Substitutions in a nanobody against a Dyadobacter aminotransferase

A tyrosine in one of the target's loops lies against the nanobody's CDR3 and hydrogen bonds with both its backbone and an aspartate side chain. The target is a class IV aminotransferase from Dyadobacter, or possibly one domain of it, and the binder is a 123-residue nanobody (VHH). Nothing is measured in the lab: every structure and every effect comes from a prediction.

Target sequence: MLCLETICIENRELKNLSYHEARLNKTRRELWGYEDEWDLNALLKVPDHVTESMHKCRVVYSKGIDKIQWEPYSPRAIRKIRRVYDDEIDYRYKYDNRDALNTLFAQRGDADEILIIKNGLVTDSNYCNVAFFDGTRWLTPASPLLPGTRRAHLLDEGIIQTAEIRESDIAKFSRIRLFNAMVDWAHAATLDVSLIA

Starting nanobody: QVQLQESGGGLVQAGGSLRLSCAASGRISSNFVMGWFRQAPGKEREFVTAISYSGGSTNYADSVKGRFTISRDNAKNTAYLQMNSLKPEDTAVYYCAGNNPGPGGSRDDNDYWGQGTQVTVSS

Folding the sequences together gives this model.
């Protein structure tokens, strides 16, 4: 079993590295019992071939680092979201194996993303945490499938707040925003909730 | 670029069985998900089933659970849909679908569709 950190690089700088490090060290401790803490700033050196454009760094790990990959990244547009249901899905760690998420994602048909409903609660999309706008505040599900690193940062900054969000609550909001480590909050895909089918 | 070709459709009596095949050609990644959708006349295309590249994860629409089984043979890049206990309501055009899910939702995520194969279940 392997886990993954996906770290945004812009202008040759690793973004939110402290949040990725905290999640990686917590995962290693909780999942495998490893008590040593890694210093990602010491372990990760941006290679010369990485330009100033957006790239991602994938760190695949368990007891040790299995591999580190550096590749250009261009986000895809999201214009329509399909609800999917799975009460049994487990993604509480960022597993390298995405089989369960990939088969849920296949249900999207002509949509661009999915919104995963677990036990009547809104959780995550396939690639993102989500937040909903109530006219005043951005609220994010209190129990996501995976607590993302950008979600942690946005919570610490007070930009989003947690709430229990039921599927039946979606119509009470105006907008949904999908965000992850790769796309900052200001540029994250934002849709009218009516585009969630 | 991936191309998908279905085969195995036809006419069958209620209670019968059919096996559909979907051969994939082109650049097939180790994350390539395969599955089927179907469309009856006057209805929206609906999800039937999907299988992960490893075969370790499957999903089925409620209407086909227990009657349909998806499998795949990665040496042949082919997915199979075994359809048992067929009902007239299973009558539809069945479309093979495939997807290379891109890391982090990149632009390289493409959906691929076959031409479709007719399944007709007579009462």

Numbering is sequential along each chain and follows no antibody scheme. The tyrosine is target Tyr127, and CDR3 also reaches the target's Lys56, Tyr73, Ser74, Arg76 and Arg108. CDR2 and the framework lie along a target helix that runs from Asp99 to Arg108. All substitutions are in the binder, and each design is built on and compared with the incumbent, the best design so far.

The first design carries Asp111Glu, at a CDR3 aspartate that forms a salt bridge with target Arg108. Predicted binding is essentially unchanged, and the starting nanobody remains the incumbent. The longer glutamate only grazes target Arg108 and Gly109, while binder Asn99 picks up a hydrogen bond to Arg108. Either the salt bridge contributes little or the new bond makes up for it.

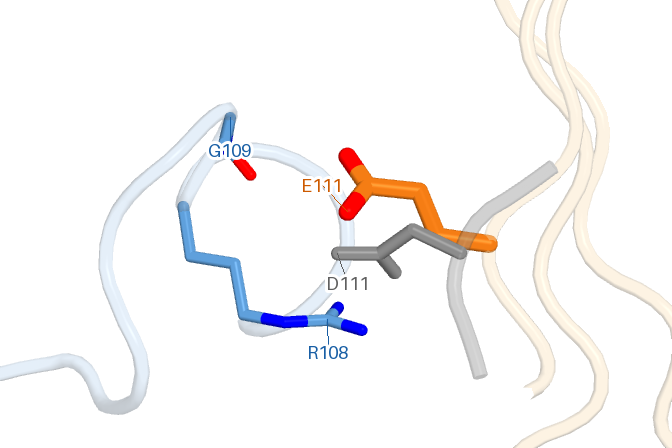
Asp111Glu beside target Arg108 and Gly109, with the old side chain in gray, the new one in orange and target residues in blue. Here and below, any dashes link polar atoms that lie close in one sampled model; the text counts only contacts that most of the models share.

Ser106Leu replaces a small polar CDR3 residue that rests against target Tyr73. This design scores below the incumbent and is dropped. The leucine gives up the Tyr73 packing and makes only glancing contact with target Lys56 and Glu71, although binder Ser57 gains a hydrogen bond to the backbone of target Ala100. The branched hydrophobic side chain apparently finds no pocket to fill.

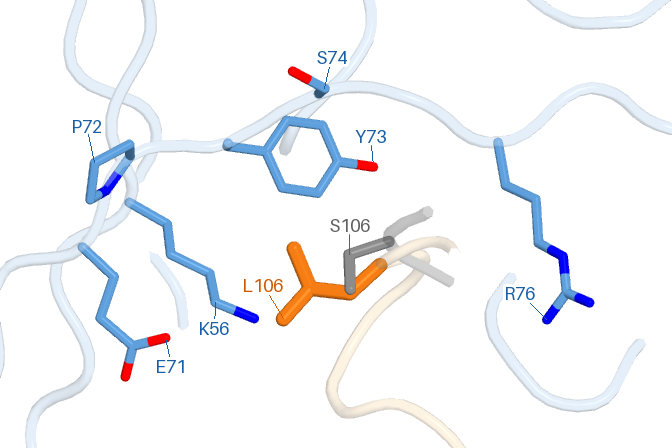
Ser106Leu with target Lys56, Glu71 and Tyr73.

In Asp109Tyr, the outgoing CDR3 aspartate packs and forms a salt bridge with target Arg76, and hydrogen bonds to Tyr127. The prediction puts the design level with the incumbent, which stays. The tyrosine hydrogen bonds to Arg76 and lies against that residue, Phe105 and Arg108 of the target. Broader packing may offset the lost charge pair and Tyr127 bond.

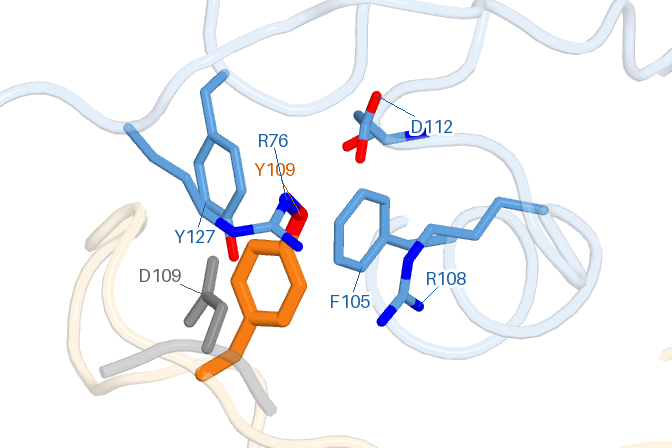
Asp109Tyr among target Arg76, Phe105, Arg108 and Tyr127.

Asn59Ser and Asp109Glu are made together. Binder Asn59, in CDR2, touches and hydrogen bonds to target Thr103, while Asp109 engages Arg76 and Tyr127 as before. Predicted affinity holds steady, so neither substitution is kept. The serine bonds to the Thr103 backbone, and the glutamate preserves the aspartate's polar contacts while adding packing on target Phe105 and Tyr127. Both changes are conservative, which probably explains the similar result.

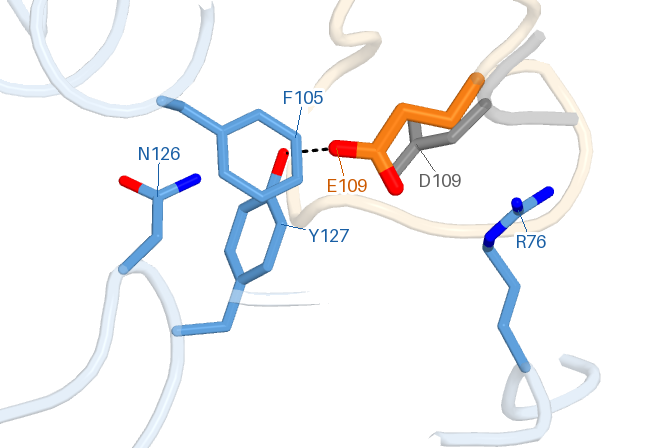
Asp109Glu with target Arg76, Phe105 and Tyr127.

Gly102Ala adds a methyl group to a CDR3 residue whose backbone hydrogen bonds to target Tyr127. The design scores about the same as the incumbent and is set aside. The alanine keeps the backbone bond and adds no contact, suggesting that there is room for a small side chain but little for a methyl group to do.

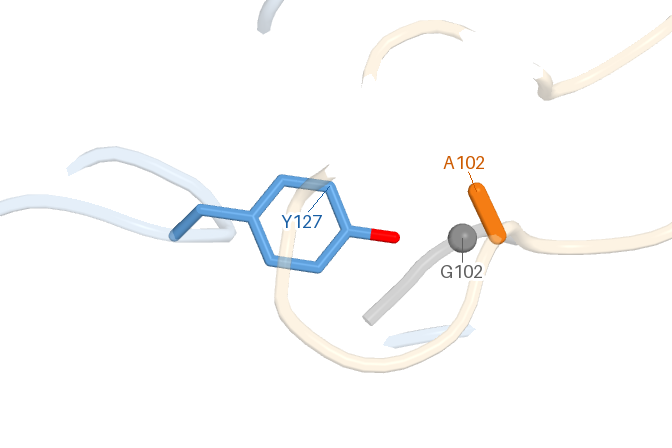
Gly102Ala next to target Tyr127.

Gly104Lys puts a long, positive side chain on a CDR3 glycine whose backbone hydrogen bonds to target Tyr73. The substitution is predicted to diminish binding and is not retained. The backbone now bonds to target Lys56 instead, and the lysine lies against Tyr127 with its charge close to that of target Lys94. Binder Ser57 again reaches the target Ala100 backbone. Repulsion between like charges and the loss of the Tyr73 bond are plausible causes.

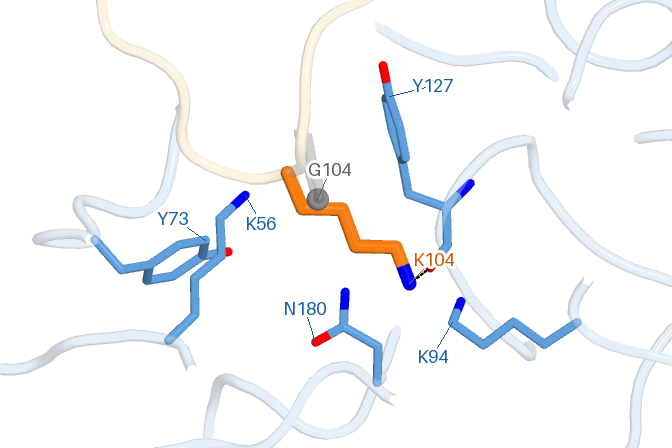
Gly104Lys with target Lys56, Tyr73, Lys94 and Tyr127.

Pro101Leu changes a CDR3 proline that sits against Asn102 of the target helix. The design comes out behind in the prediction, and the proline stays. Leucine keeps that contact and adds target Phe105, while binder Val33 gains packing on target Thr103. These gains do not explain the outcome. Proline restricts the backbone, and its role may be to hold this glycine-rich loop in shape.

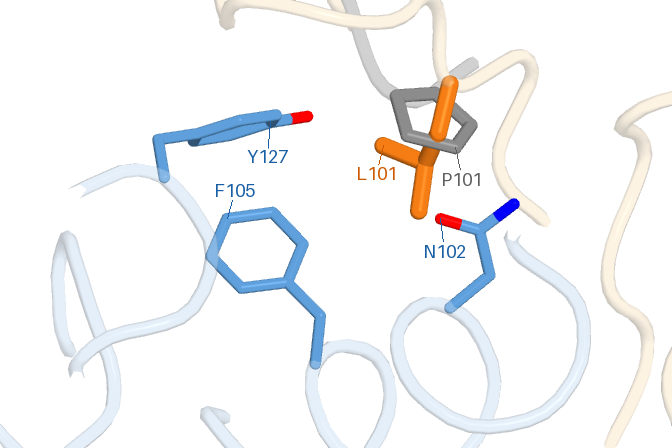
Pro101Leu against target Asn102 and Phe105.

The next design combines Ile51Val in CDR2 with Asn99Pro in CDR3. The original residues only brush target Thr103 and Arg108, respectively. Predicted binding is reduced, and the pair is discarded. The valine stays at the margin of Thr103, and the proline packs against target Ala106. A proline might strain the base of CDR3, or the smaller valine might loosen the nanobody's own packing, but the effects cannot be separated.

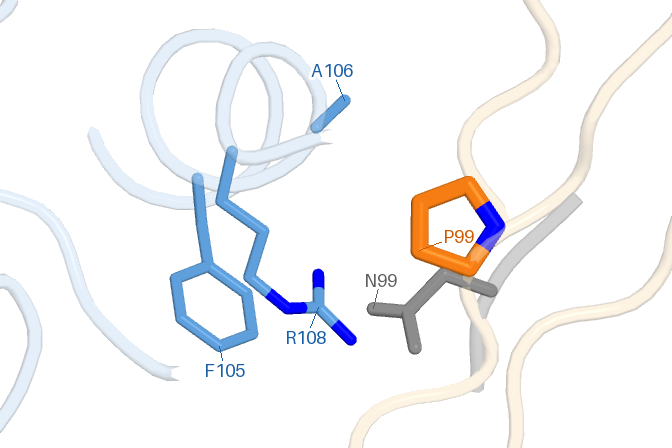
Asn99Pro near target Phe105, Ala106 and Arg108.

Gly56Arg and Gly104Glu each replace a glycine. Binder Gly56, in CDR2, has only a faint contact with target Asp99, and Gly104 makes the backbone bond to target Tyr73. Predicted affinity rises, and this design becomes the incumbent, carrying both substitutions forward.

The glutamate keeps the Tyr73 bond, forms salt bridges with target Lys56 and Arg58, hydrogen bonds to Thr6, and packs against Thr6, Lys56 and Tyr73. Binder Asn59 also gains a bond to the backbone of target Leu104, whereas the new arginine finds no lasting partner on the target. An acid suits this positively charged patch on the target's strands, consistent with the earlier result for lysine. The glutamate is therefore the likelier source of the gain, although neither substitution is tested alone.

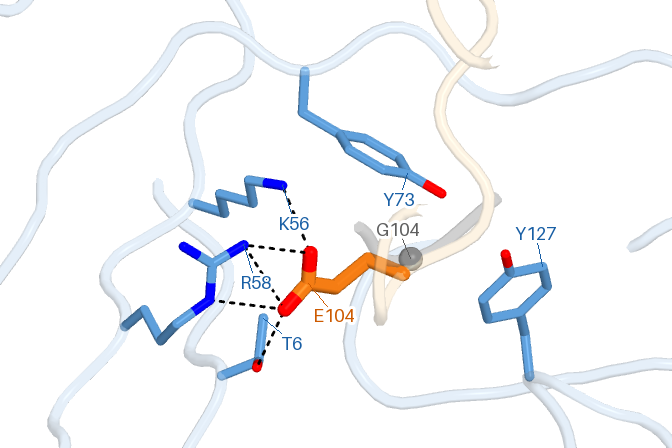
Gly104Glu with target Thr6, Lys56, Arg58 and Tyr73.

Ser57Gly is then paired with Pro101Asp. In the new incumbent, binder Ser57 in CDR2 touches target Asp99 and bonds to the Ala100 backbone, while Pro101 rests on target Asn102 and Phe105. The pair scores below the incumbent and is not adopted. The glycine retains only slight contact with target Asp99 and Thr103. The aspartate leaves Asn102 but keeps Phe105, forms salt bridges with target Arg76 and Arg108, and hydrogen bonds to Tyr127. Binder Ser52 gains a bond to target Asp99, and Asn59 loses its bond to target Leu104. Either substitution could be responsible, since both free the backbone and give up contacts with the helix.

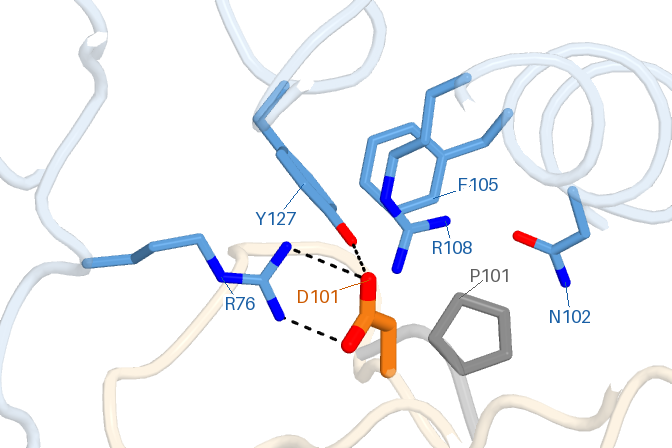
Pro101Asp among target Arg76, Asn102, Phe105, Arg108 and Tyr127.

Pro101Glu alone replaces the same proline, with its packing on target Asn102 and Phe105. Predicted affinity falls sharply, leaving the incumbent in place. The glutamate stays on Phe105, pairs with target Arg108 and hydrogen bonds to Tyr127, but loses Asn102. Designs with leucine, aspartate and glutamate here all fall behind despite new contacts, which points to the proline's hold on the loop as the property that matters.

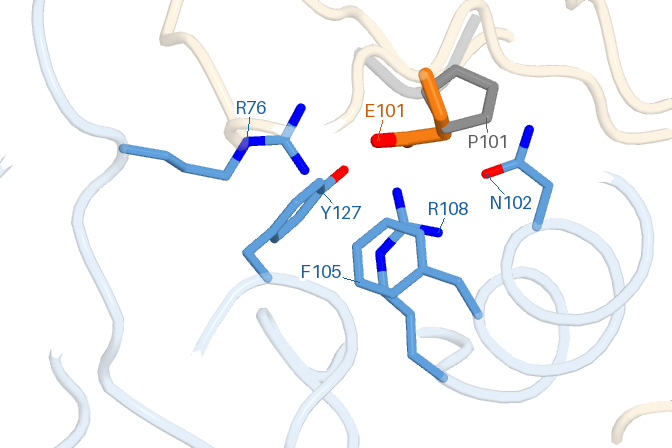
Pro101Glu with target Asn102, Phe105, Arg108 and Tyr127.

Gly102Ser returns to the glycine whose backbone bonds to target Tyr127. The substitution is predicted to boost binding, and it joins Gly56Arg and Gly104Glu in a new incumbent. The serine makes the same backbone bond and no additional contact, so the contacts do not account for the gain. A small polar side chain may steady the loop. Alanine gave no such benefit, though it was tested before the glutamate was present at binder position 104.

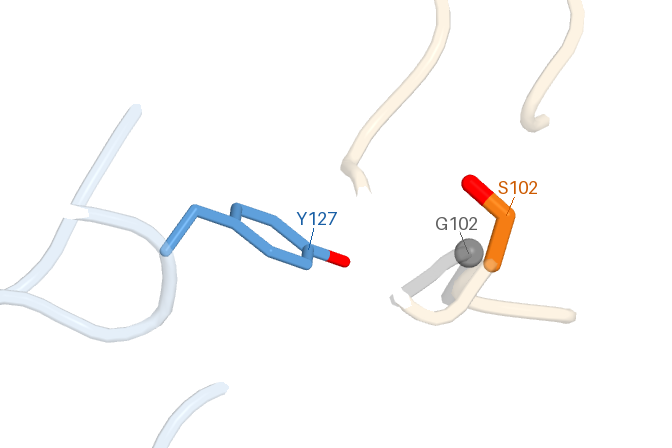
Gly102Ser beside target Tyr127.

Ser106Leu is tested again in this background, where the serine lightly touches target Tyr73, Ser74 and Arg76. The design comes out far behind in the prediction and is dropped. The leucine merely skims Tyr73 and Arg76, and other CDR3 contacts disappear: binder Pro101 leaves target Phe105, Pro103 leaves target Arg58, and Gly105 loses its backbone bond to target Tyr73. The hydrophobic bulk seems to unsettle the loop while gaining nothing itself.

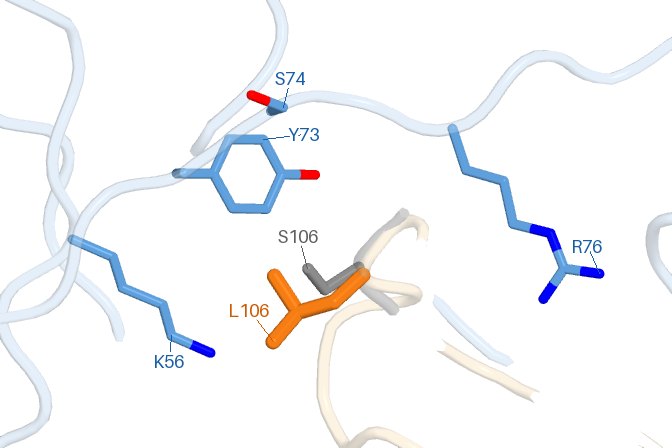
Ser106Leu near target Tyr73, Ser74 and Arg76.

Asn99Phe and Ser102Phe place aromatic rings in CDR3. Binder Asn99 lies at the fringe of target Ala106 and Arg108, and Ser102 holds the backbone bond to Tyr127. Predicted binding is reduced, so the incumbent stands. Binder Phe99 packs against target Phe105 and Ala106, and binder Phe102 makes only the existing backbone bond. Binder Glu104 trades packing on target Lys56 for Met182, and Pro101 loses target Phe105. In CDR2, Ser57 gains a bond to the target Asp99 backbone while Asn59 loses its bond to target Leu104. The added bulk may displace the loop, but neither ring can be singled out.

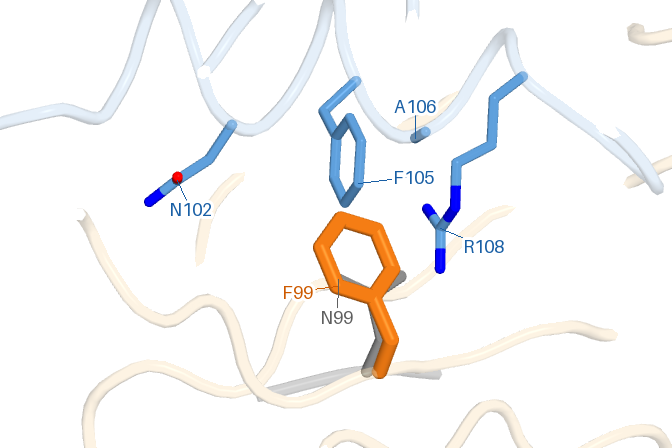
Asn99Phe with target Phe105, Ala106 and Arg108.

Ser106Asp introduces a short acid where the serine has only light contact with target Tyr73, Ser74 and Arg76. Predicted binding is about unchanged, and the serine is retained. The aspartate packs against Tyr73 and hydrogen bonds to the Ser74 backbone. Binder Phe37 gains contact with target Gln107, and Ser57 bonds to the target Asp99 backbone. Since aspartate is tolerated and the similarly sized leucine is not, polarity appears to matter here.

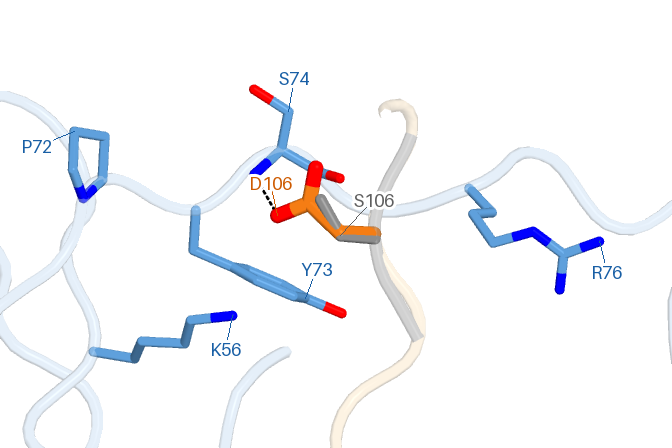
Ser106Asp with target Tyr73, Ser74 and Arg76.

The best design overall carries Gly56Arg, Gly102Ser and Gly104Glu. It scores far above the starting nanobody, and its interface is predicted with confidence.

Final nanobody: QVQLQESGGGLVQAGGSLRLSCAASGRISSNFVMGWFRQAPGKEREFVTAISYSGRSTNYADSVKGRFTISRDNAKNTAYLQMNSLKPEDTAVYYCAGNNPSPEGSRDDNDYWGQGTQVTVSS

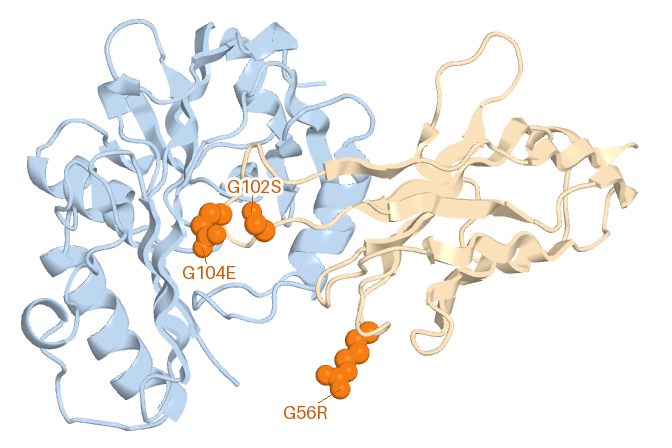
The final complex, with the target in pale blue, the binder in pale orange and side chains that differ from the start as orange spheres.

Against this target, the predictions favor a CDR3 with glutamate at position 104, facing target Lys56, Arg58 and Thr6, though its benefit is seen only together with Gly56Arg. They favor proline at binder position 101, against target Asn102 and Phe105, serine at 102, with its backbone bonded to target Tyr127, and a small polar residue at 106. The backbones of binder Glu104, Gly105 and Arg107 secure the target's Tyr73 and Ser74 loop. Along the target helix, the modelled interface uses the small polar Ser52, Ser54, Ser57 and Asn59 of CDR2, together with packing from binder Val33, Phe37 and Phe47. Binder positions 109 and 111 tolerate the changes tried, without a predicted gain.

The predictions disfavor lysine at binder position 104, leucine at 106 and every tested replacement of Pro101. Proline or phenylalanine at 99 and phenylalanine at 102 are also doubtful, though each is seen only in a pair. New contacts, even salt bridges, are no guarantee of better predicted binding, and they appear to help only when CDR3 keeps its shape.